Editing an antibody Fv against a DA1-like domain protein

The target is a protein DA1-like domain-containing protein from Lentzea waywayandensis, possibly just one domain of it: MTHSWQHSTTVAGIDVVRGLTRARFGATVAHEIGHAWLIQRGALVTDPVLVEGTCEVFASAWLKRQPGSYPGALREAMWTNPDQVYGEGYRRVREAVVRKGIHPVLHSLCTSGTLP

The starting binder is an antibody Fv: VH: DVQLQESGPSLVKPSQTLSLTCSVTGDSVTNRVWSWIRKFPGNRLEYMGFVMRFGRAYYNPSLKSRISITRDTSKNQYYLDLNSVTTEDTATYYCANAGLSYWGQGTLVTVSA VL: DIVLTQSPATLSVTPGNSVSLSCRASQSVDTYLHWYQQKSHESPRLLIKYGSTLESGIPSRFSGSGSGTDFTLSINSVETEDFGMYFCQQTDRFPYTFGGGTKLEIK

Structure prediction before any mutation:
């Protein structure tokens, strides 16, 4: 697993790809905060789908607090994203959060590396 | 319509770095998660790793620190670098999206002295 | 790593007949099991995702079933273009792994 977490975050975690809106930029930052949170907690989760899915839940939670209809549209796009890592990860983790609550899910990812 | 094309050397000497390029057309390299897969003689497939939208990469632990997958958004390409190759790295290398619904044609790389 | 064991290793069939190919996982992969076809000199082609979902553009004679550890790919009325290698792949747990393949050949 040594280099699967290696990254400068490419500054891309806060990197501004041309054309990004304020909501997309904030969601990207929140996603990268998810990575930092897992690292700070020494989380045992290493499966890329679960790691990225957790970070997408951070982004979705941030978007939910934003005014206007556009953040909601982004959250819907995240839910329906066909990508096998971002989309599948978000759905797996979000479904677990719906069933168990955010605290038990994060606890399990940190202490067992799995979803409860 | 997404299309992928591998390019690079077909012969690499042991201890050198195998470097391959995947050229993406029909979509931006920044819009998907992209992967490298290899098929050894004898039909064994190995998922080598993938690179995320903003450059974070995940690698099969079997490759340890020998592997790097990177991108160049201006050329719409992504790359495989595999260091310190041995004859056991002889395989057909494929680029693909992470979900393996789009595949390149594959390129045979032989590692031989 | 999760080991996927495919059987039989080779399956000979006359076109028009139906076949089933088995993939068994060393531990549960839930429904995160996918099937690929690879013909000689071609790249793999995704057939079935998530155990039973037919990929867009794949003929309906292909179907998948199973969950957990035991999965089956079925081909109803095999056609001549179906001969080749078939691989299963799990994506429940990284590193993702493939089965050793089943060769489907003309009898």
């Amino acid at each position: 697993m040594t280099h699967s977490w290696q990254h400068s975050t490419t500054v891309a975690g806060i990197d501004v790809v041309r054309g990004l809106t304020r909501a997309r930029f904030g969601a990207t930052v929140a996603h990268e905060i998810g990575h930092a949170w897992l690292i700070q907690r020494g989380a045992l989760v290493t499966d890329p789908v679960l790691v990225e899915g957790t970070c997408e839940v951070f982004a979705s939670a941030w978007l939910k607090r934003q005014p206007g209809s556009y953040p909601g549209a982004l959250r819907e796009a995240m839910w329906t994203n066909p990508d096998q890592v971002y989309g599948e990860g978000y759905r797996r983790v979000r479904e677990a959060v719906v069933r168990k609550g955010i605290h038990p899910v994060l606890h399990s990812l940190c202490t067992s590396g799995t979803l409860p | 319509d997404v299309q992928l094309q591998e390019s690079g050397p077909s012969l690499v000497k042991p201890s050198q770095t195998l470097s391959l390029t995947c050229s993406v057309t029909g979509d931006s390299v920044t819009n998907r998660v992209w992967s490298w897969i290899r098929k050894f003689p004898g039909n064994r497939l190995e998922y080598m790793g993938f690179v995320m939208r903003f450059g974070r990469a995940y690698y099969n632990p079997s490759l340890k620190s020998r592997i790097s997958i990177t991108r160049d958004t201006s050329k719409n390409q992504y790359y495989l670098d595999l260091n310190s190759v041995t004859t056991e790295d002889t395989a057909t290398y494929y680029c693909a999206n992470a979900g393996l619904s789009y595949w390149g044609q594959g390129t045979l790389v032989t590692v031989s002295a | 790593d999760i080991v996927l064991t495919q059987s039989p290793a080779t399956l000979s069939v006359t076109p028009g007949n139906s076949v089933s190919l088995s993939c068994r996982a060393s531990q549960s992969v839930d429904t995160y099991l996918h099937w690929y076809q690879q013909k000689s000199h071609e790249s793999p082609r995704l057939l079935i995702k998530y155990g039973s979902t037919l990929e867009s553009g794949i003929p309906s004679r292909f179907s998948g079933s199973g969950s957990g550890t035991d999965f089956t790919l079925s081909i109803n009325s095999v056609e001549t273009e179906d001969f080749g290698m078939y691989f299963c792949q799990q994506t429940d747990r990284f590193p993702y792994t493939f089965g050793g393949g089943t060769k489907l050949e003309i009898k």

The site combines helical residues, including E32, H35, P48, V49, E52, Y86, E88, R91 and R92, with loop residues D47 and P82 through V85. Target residues have no prefix, while H: and L: mark the binder's heavy and light chains, each numbered sequentially. Every structure and binding effect described here is a computational prediction rather than a measurement.

1. Carrying H:F50Y, L:Y50F and L:T91S, the binder is predicted to interact far more weakly than the starting design, our first lead. Originally, H:F50 rests against P48 and V85, L:Y50 hydrogen-bonds to Q84 and E88, and the L:T91 backbone bonds to R92. The variant cannot be placed reliably on the target, so its contacts offer no explanation.

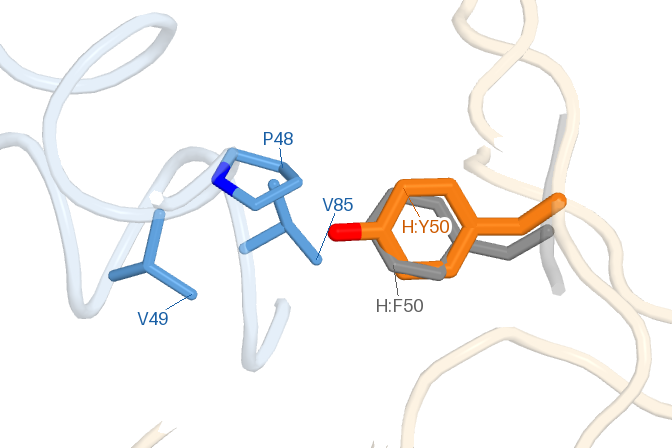
H:F50Y near P48, V49 and V85, with the old side chain gray, the new one orange and target residues blue. Each close-up shows one of several predicted models, with close polar atoms joined by dashes; the discussion ignores those that don't recur across predictions.

2. The H:G99S, L:T91S variant performs worse than the current lead in the prediction. H:S99 adds hydrogen bonds to the backbone of P82 and Q84, where glycine only grazed Q84. L:S91 keeps its backbone bond to R92, but L:F94 loses its own to D47. New hydrogen bonds alone do not guarantee a gain.

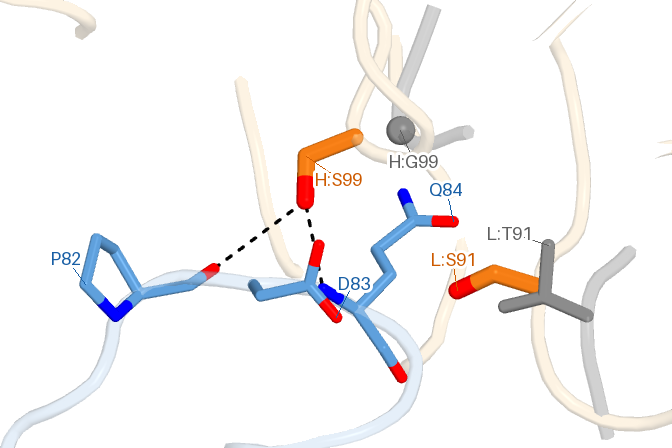
H:G99S and L:T91S, with P82, D83 and Q84.

3. The binder bearing H:V33R, H:A98G and L:F94W is predicted to stick better and becomes the current lead. In CDR-H1, H:R33 keeps valine's packing on D83 and Y86, reaches V85 and forms a salt bridge with D83. H:G98 makes little contact, like the alanine, and L:W94 preserves the contacts with D47 and P48. The charge pair is a plausible cause, though no edit is tested alone.

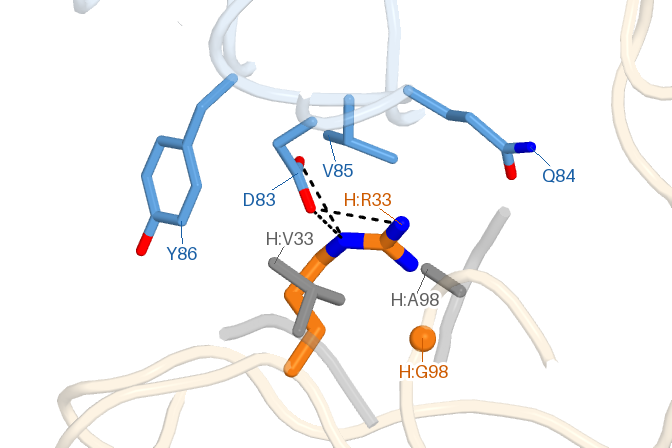
H:V33R and H:A98G beside D83, Q84, V85 and Y86.

4. With H:R33H, H:F50S and H:F54H, the modelled complex is far less stable. Histidine reduces the D83 salt bridge to a hydrogen bond, and little H:S50 gives up the packing on P48 and V85. Position H:54 stays marginal. Losing both a charge pair and nonpolar cover probably explains the drop.

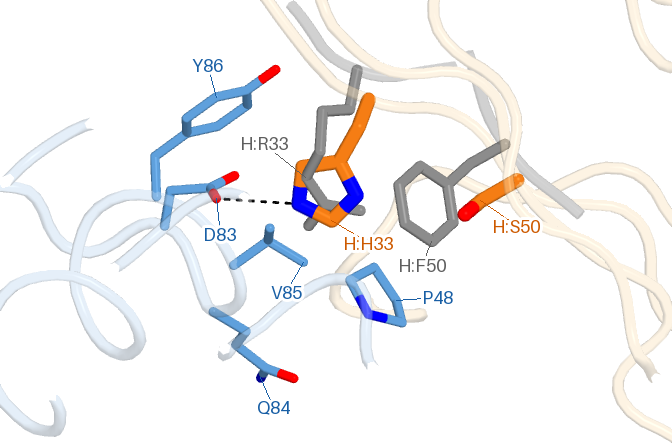
H:R33H and H:F50S, with P48, D83, Q84, V85 and Y86.

5. Carrying H:G99F, the binder forms a weaker predicted interaction than the current lead. The ring lies across P82, D83 and Q84, far more contact than glycine makes, but H:M52 loses V85. Such bulk in CDR-H3 may disturb the fit nearby.

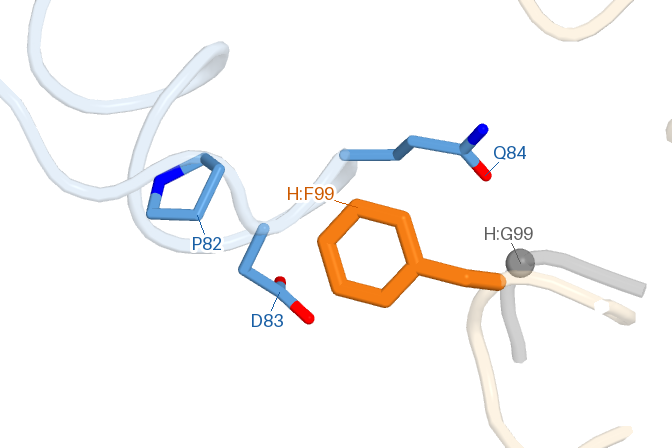
H:G99F against P82, D83 and Q84.

6. The L:R93K variant is computed to perform on par with the current lead, which stays. Either positive side chain only brushes D47, suggesting a peripheral position. The backbone bond from L:W94 to D47 disappears without evident cost.

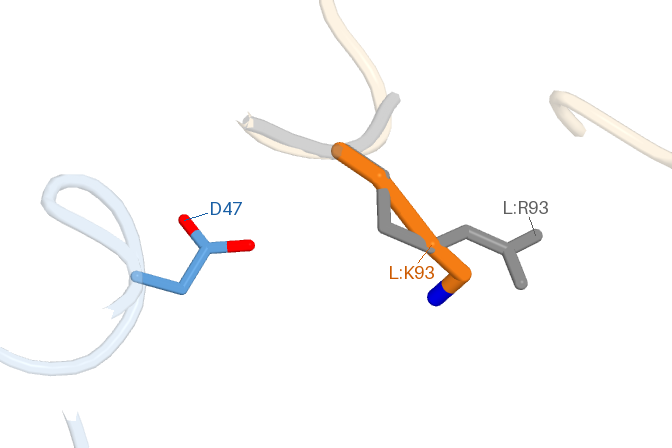
L:R93K near D47.

7. The binder bearing L:T91S and L:D92Q is expected to stick better, and it takes over as the current lead. In CDR-L3, L:S91 still meets Q84 and adds hydrogen bonds to E88 and, through its backbone, R92. L:Q92 gives up aspartate's salt bridge with R92 but keeps the backbone bond. L:Y32 loses its bond to E88, while H:G98 and L:Y36 gain bonds to Q84 and H:R56 pairs with E52. This wider polar network may outweigh the losses.

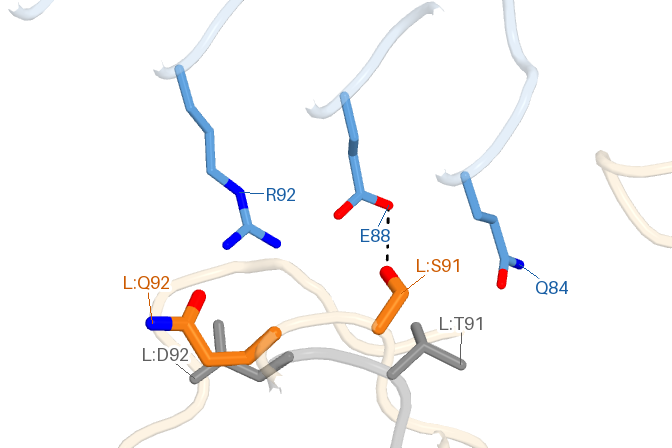
L:T91S and L:D92Q, with Q84, E88 and R92.

8. Once the binder acquires H:M52S, H:G99S and L:Q92E, the predicted complex is far less stable. In CDR-H2, methionine's packing on E52, V85 and Y86 shrinks to one hydrogen bond with Y86, and the H:R56 salt bridge to E52 goes. H:S99 touches P82, and L:E92 restores a salt bridge to R92. These gains apparently cannot replace the lost contacts.

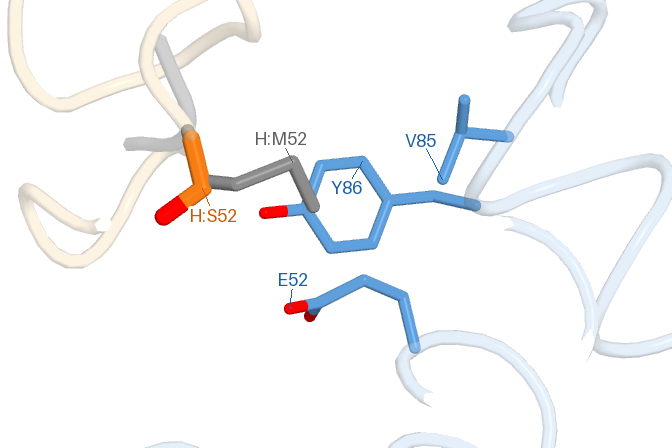
H:M52S beside E52, V85 and Y86.

9. Carrying L:Y96F, the binder forms a stronger predicted interaction, making this the current lead. The ring still covers V49 and V85 but loses contact with Q84, including a hydrogen bond to its backbone. L:H34 now meets Q84, and L:Y50 trades a bond to E88 for one to the P82 backbone. The two valines seem better suited to a ring without a hydroxyl.

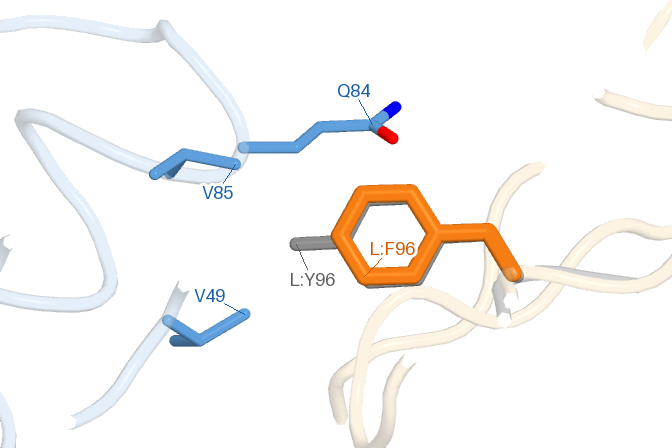
L:Y96F among V49, Q84 and V85.

10. The H:Y58F, L:Y32R variant performs worse than the current lead in the model. H:F58 keeps its packing on P48 and E52 but cannot hydrogen-bond to E52. L:R32 turns a hydrogen bond with E88 into a salt bridge, yet sits close to positive R92, which loses bonds from L:S91 and L:Q92. Repulsion, the missing hydroxyl or both could be responsible.

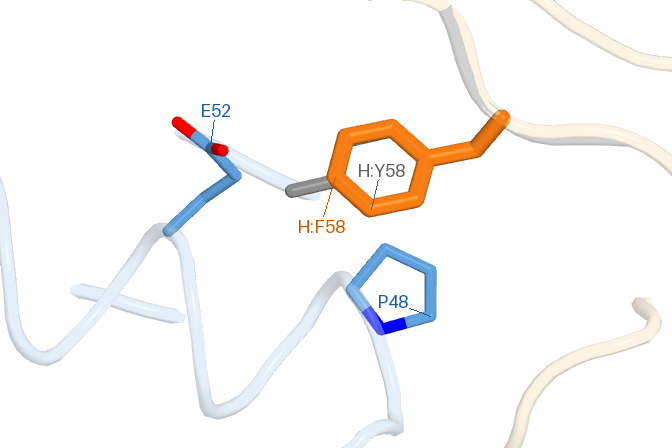
H:Y58F with P48 and E52, the old binder laid onto the new pose.

11. The binder bearing H:R56Y and H:L100F is predicted to stick less well than the current lead. Arginine forms salt bridges with E32 and E52 and hydrogen-bonds to H35, whereas tyrosine merely skims H35. H:F100 gains packing on Q84, probably too little to compensate for leaving two acids without that positive partner.

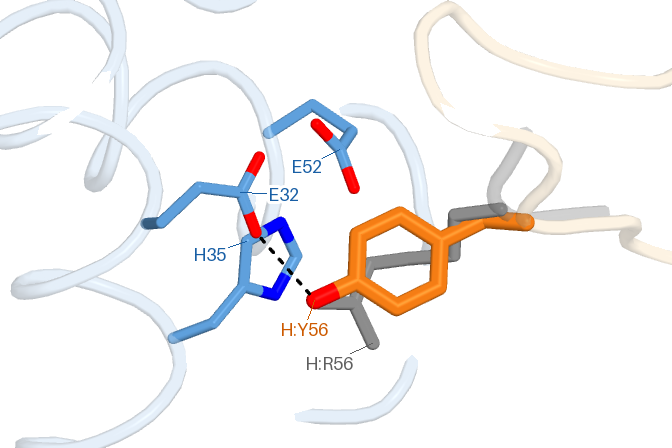
H:R56Y near E32, H35 and E52.

12. With H:F54W and L:S91R, the computed complex is far less stable. Tryptophan simply keeps the T28 contact. L:R91 trades serine's backbone bond to R92 for one to Q84, while L:Y36 loses its bond to Q84 and L:Y50 loses E88 and R91. A long side chain may crowd this polar network.

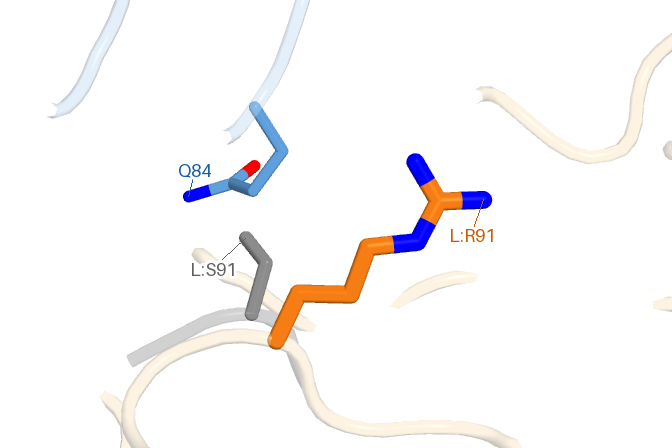
L:S91R beside Q84.

13. Carrying H:G99T, the binder matches the current lead in predicted strength, so the edit is not kept. Threonine rests on P82 and D83, which glycine hardly reaches, and L:Y50 gains contacts with both. The position seems to tolerate a modest side chain without rewarding it.

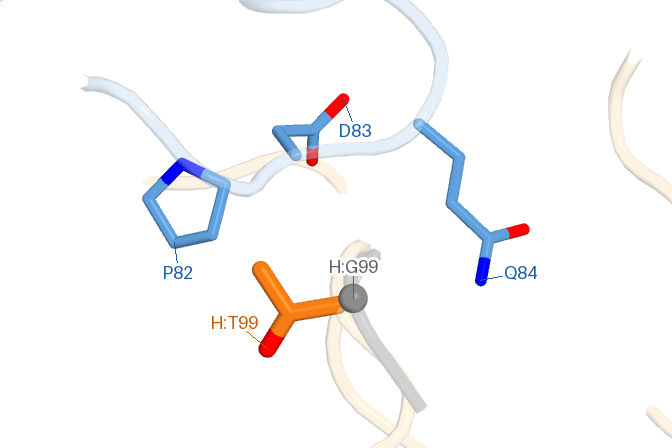
H:G99T with P82, D83 and Q84.

14. The H:R53N, H:Y58F, H:G98E variant is predicted to perform far worse than the current lead. Asparagine loses arginine's hydrogen bonds to Y86, and H:F58 loses E52 altogether. H:E98 brings a negative charge close to D83, and H:R33 no longer packs on D83 or Y86. Any of the three edits could contribute.

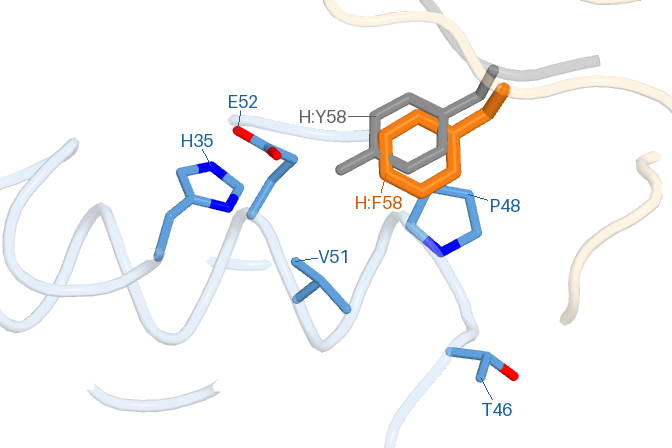
H:Y58F with H35, T46, P48, V51 and E52.

15. The binder bearing H:G98R and L:Y50F sticks far worse than the current lead in the prediction. H:R98 forms a salt bridge with D83 and lies against Q84 and V85, but H:R33 loses packing on D83 and V85, suggesting competition for space. In CDR-L2, L:F50 touches only P82, losing the hydrogen bonds to its backbone and to R91.

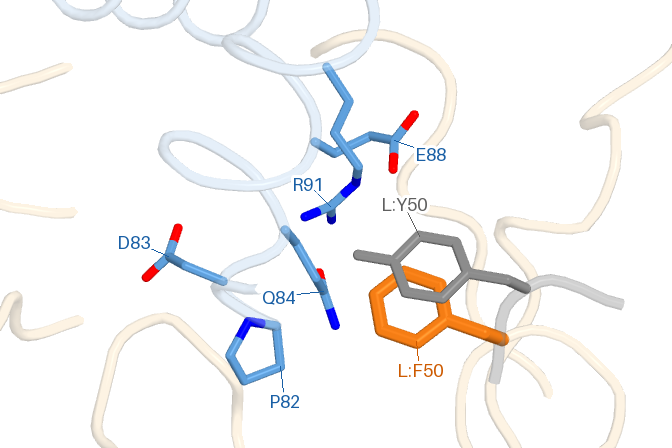
L:Y50F with P82, D83, Q84, E88 and R91.

16. Given H:G98S and L:F96W, the complex is expected to be far less stable. H:S98 hardly contacts the target, and the larger L:W96 keeps V85 but loses V49. As in variants 14 and 15, H:R33 loses packing on D83 and H:M52 on V85. Glycine at H:98 may leave them room, although it is never replaced alone.

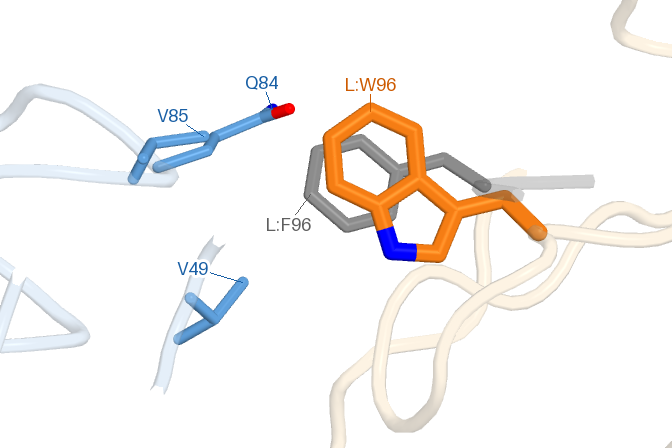
L:F96W near V49, Q84 and V85.

The best design overall is variant 9, predicted to bind far better than the start. It carries H:V33R, H:A98G, L:T91S, L:D92Q, L:F94W and L:Y96F: VH: DVQLQESGPSLVKPSQTLSLTCSVTGDSVTNRRWSWIRKFPGNRLEYMGFVMRFGRAYYNPSLKSRISITRDTSKNQYYLDLNSVTTEDTATYYCANGGLSYWGQGTLVTVSA VL: DIVLTQSPATLSVTPGNSVSLSCRASQSVDTYLHWYQQKSHESPRLLIKYGSTLESGIPSRFSGSGSGTDFTLSINSVETEDFGMYFCQQSQRWPFTFGGGTKLEIK

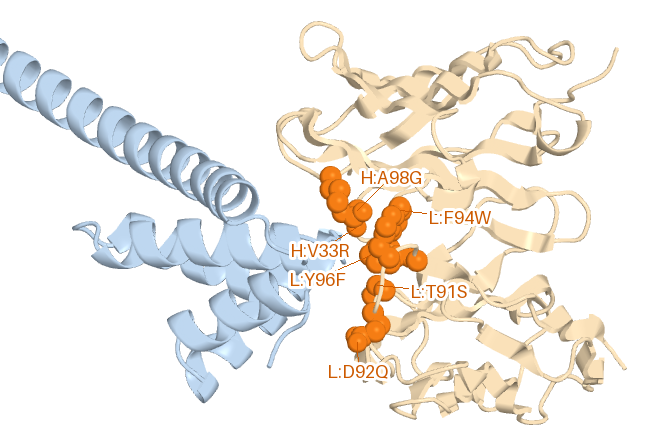
The whole final complex, target pale blue and binder pale orange, with side chains that differ from the start as orange spheres.

The predictions favor arginines facing the target's acids, H:R33 at D83 and H:R56 at E32 and E52, with H:R53 bonding to Y86. Around P48, V49 and V85 they favor nonpolar packing from H:F50, H:M52, L:W94 and L:F96, the last being the only gain traced to a single edit. Tyrosines appear useful where their hydroxyls have partners, at H:58, L:32 and L:50. Small L:S91 and neutral L:Q92 suit the network around Q84, E88 and R92.

The predictions argue against replacing H:G98, adding bulk at H:99, L:91 or L:96, shrinking H:F50 or H:M52, and placing like charges beside D83 or R92. Most of these lessons rest on combined edits, but they agree that an added contact is worth little if it displaces the neighboring ones.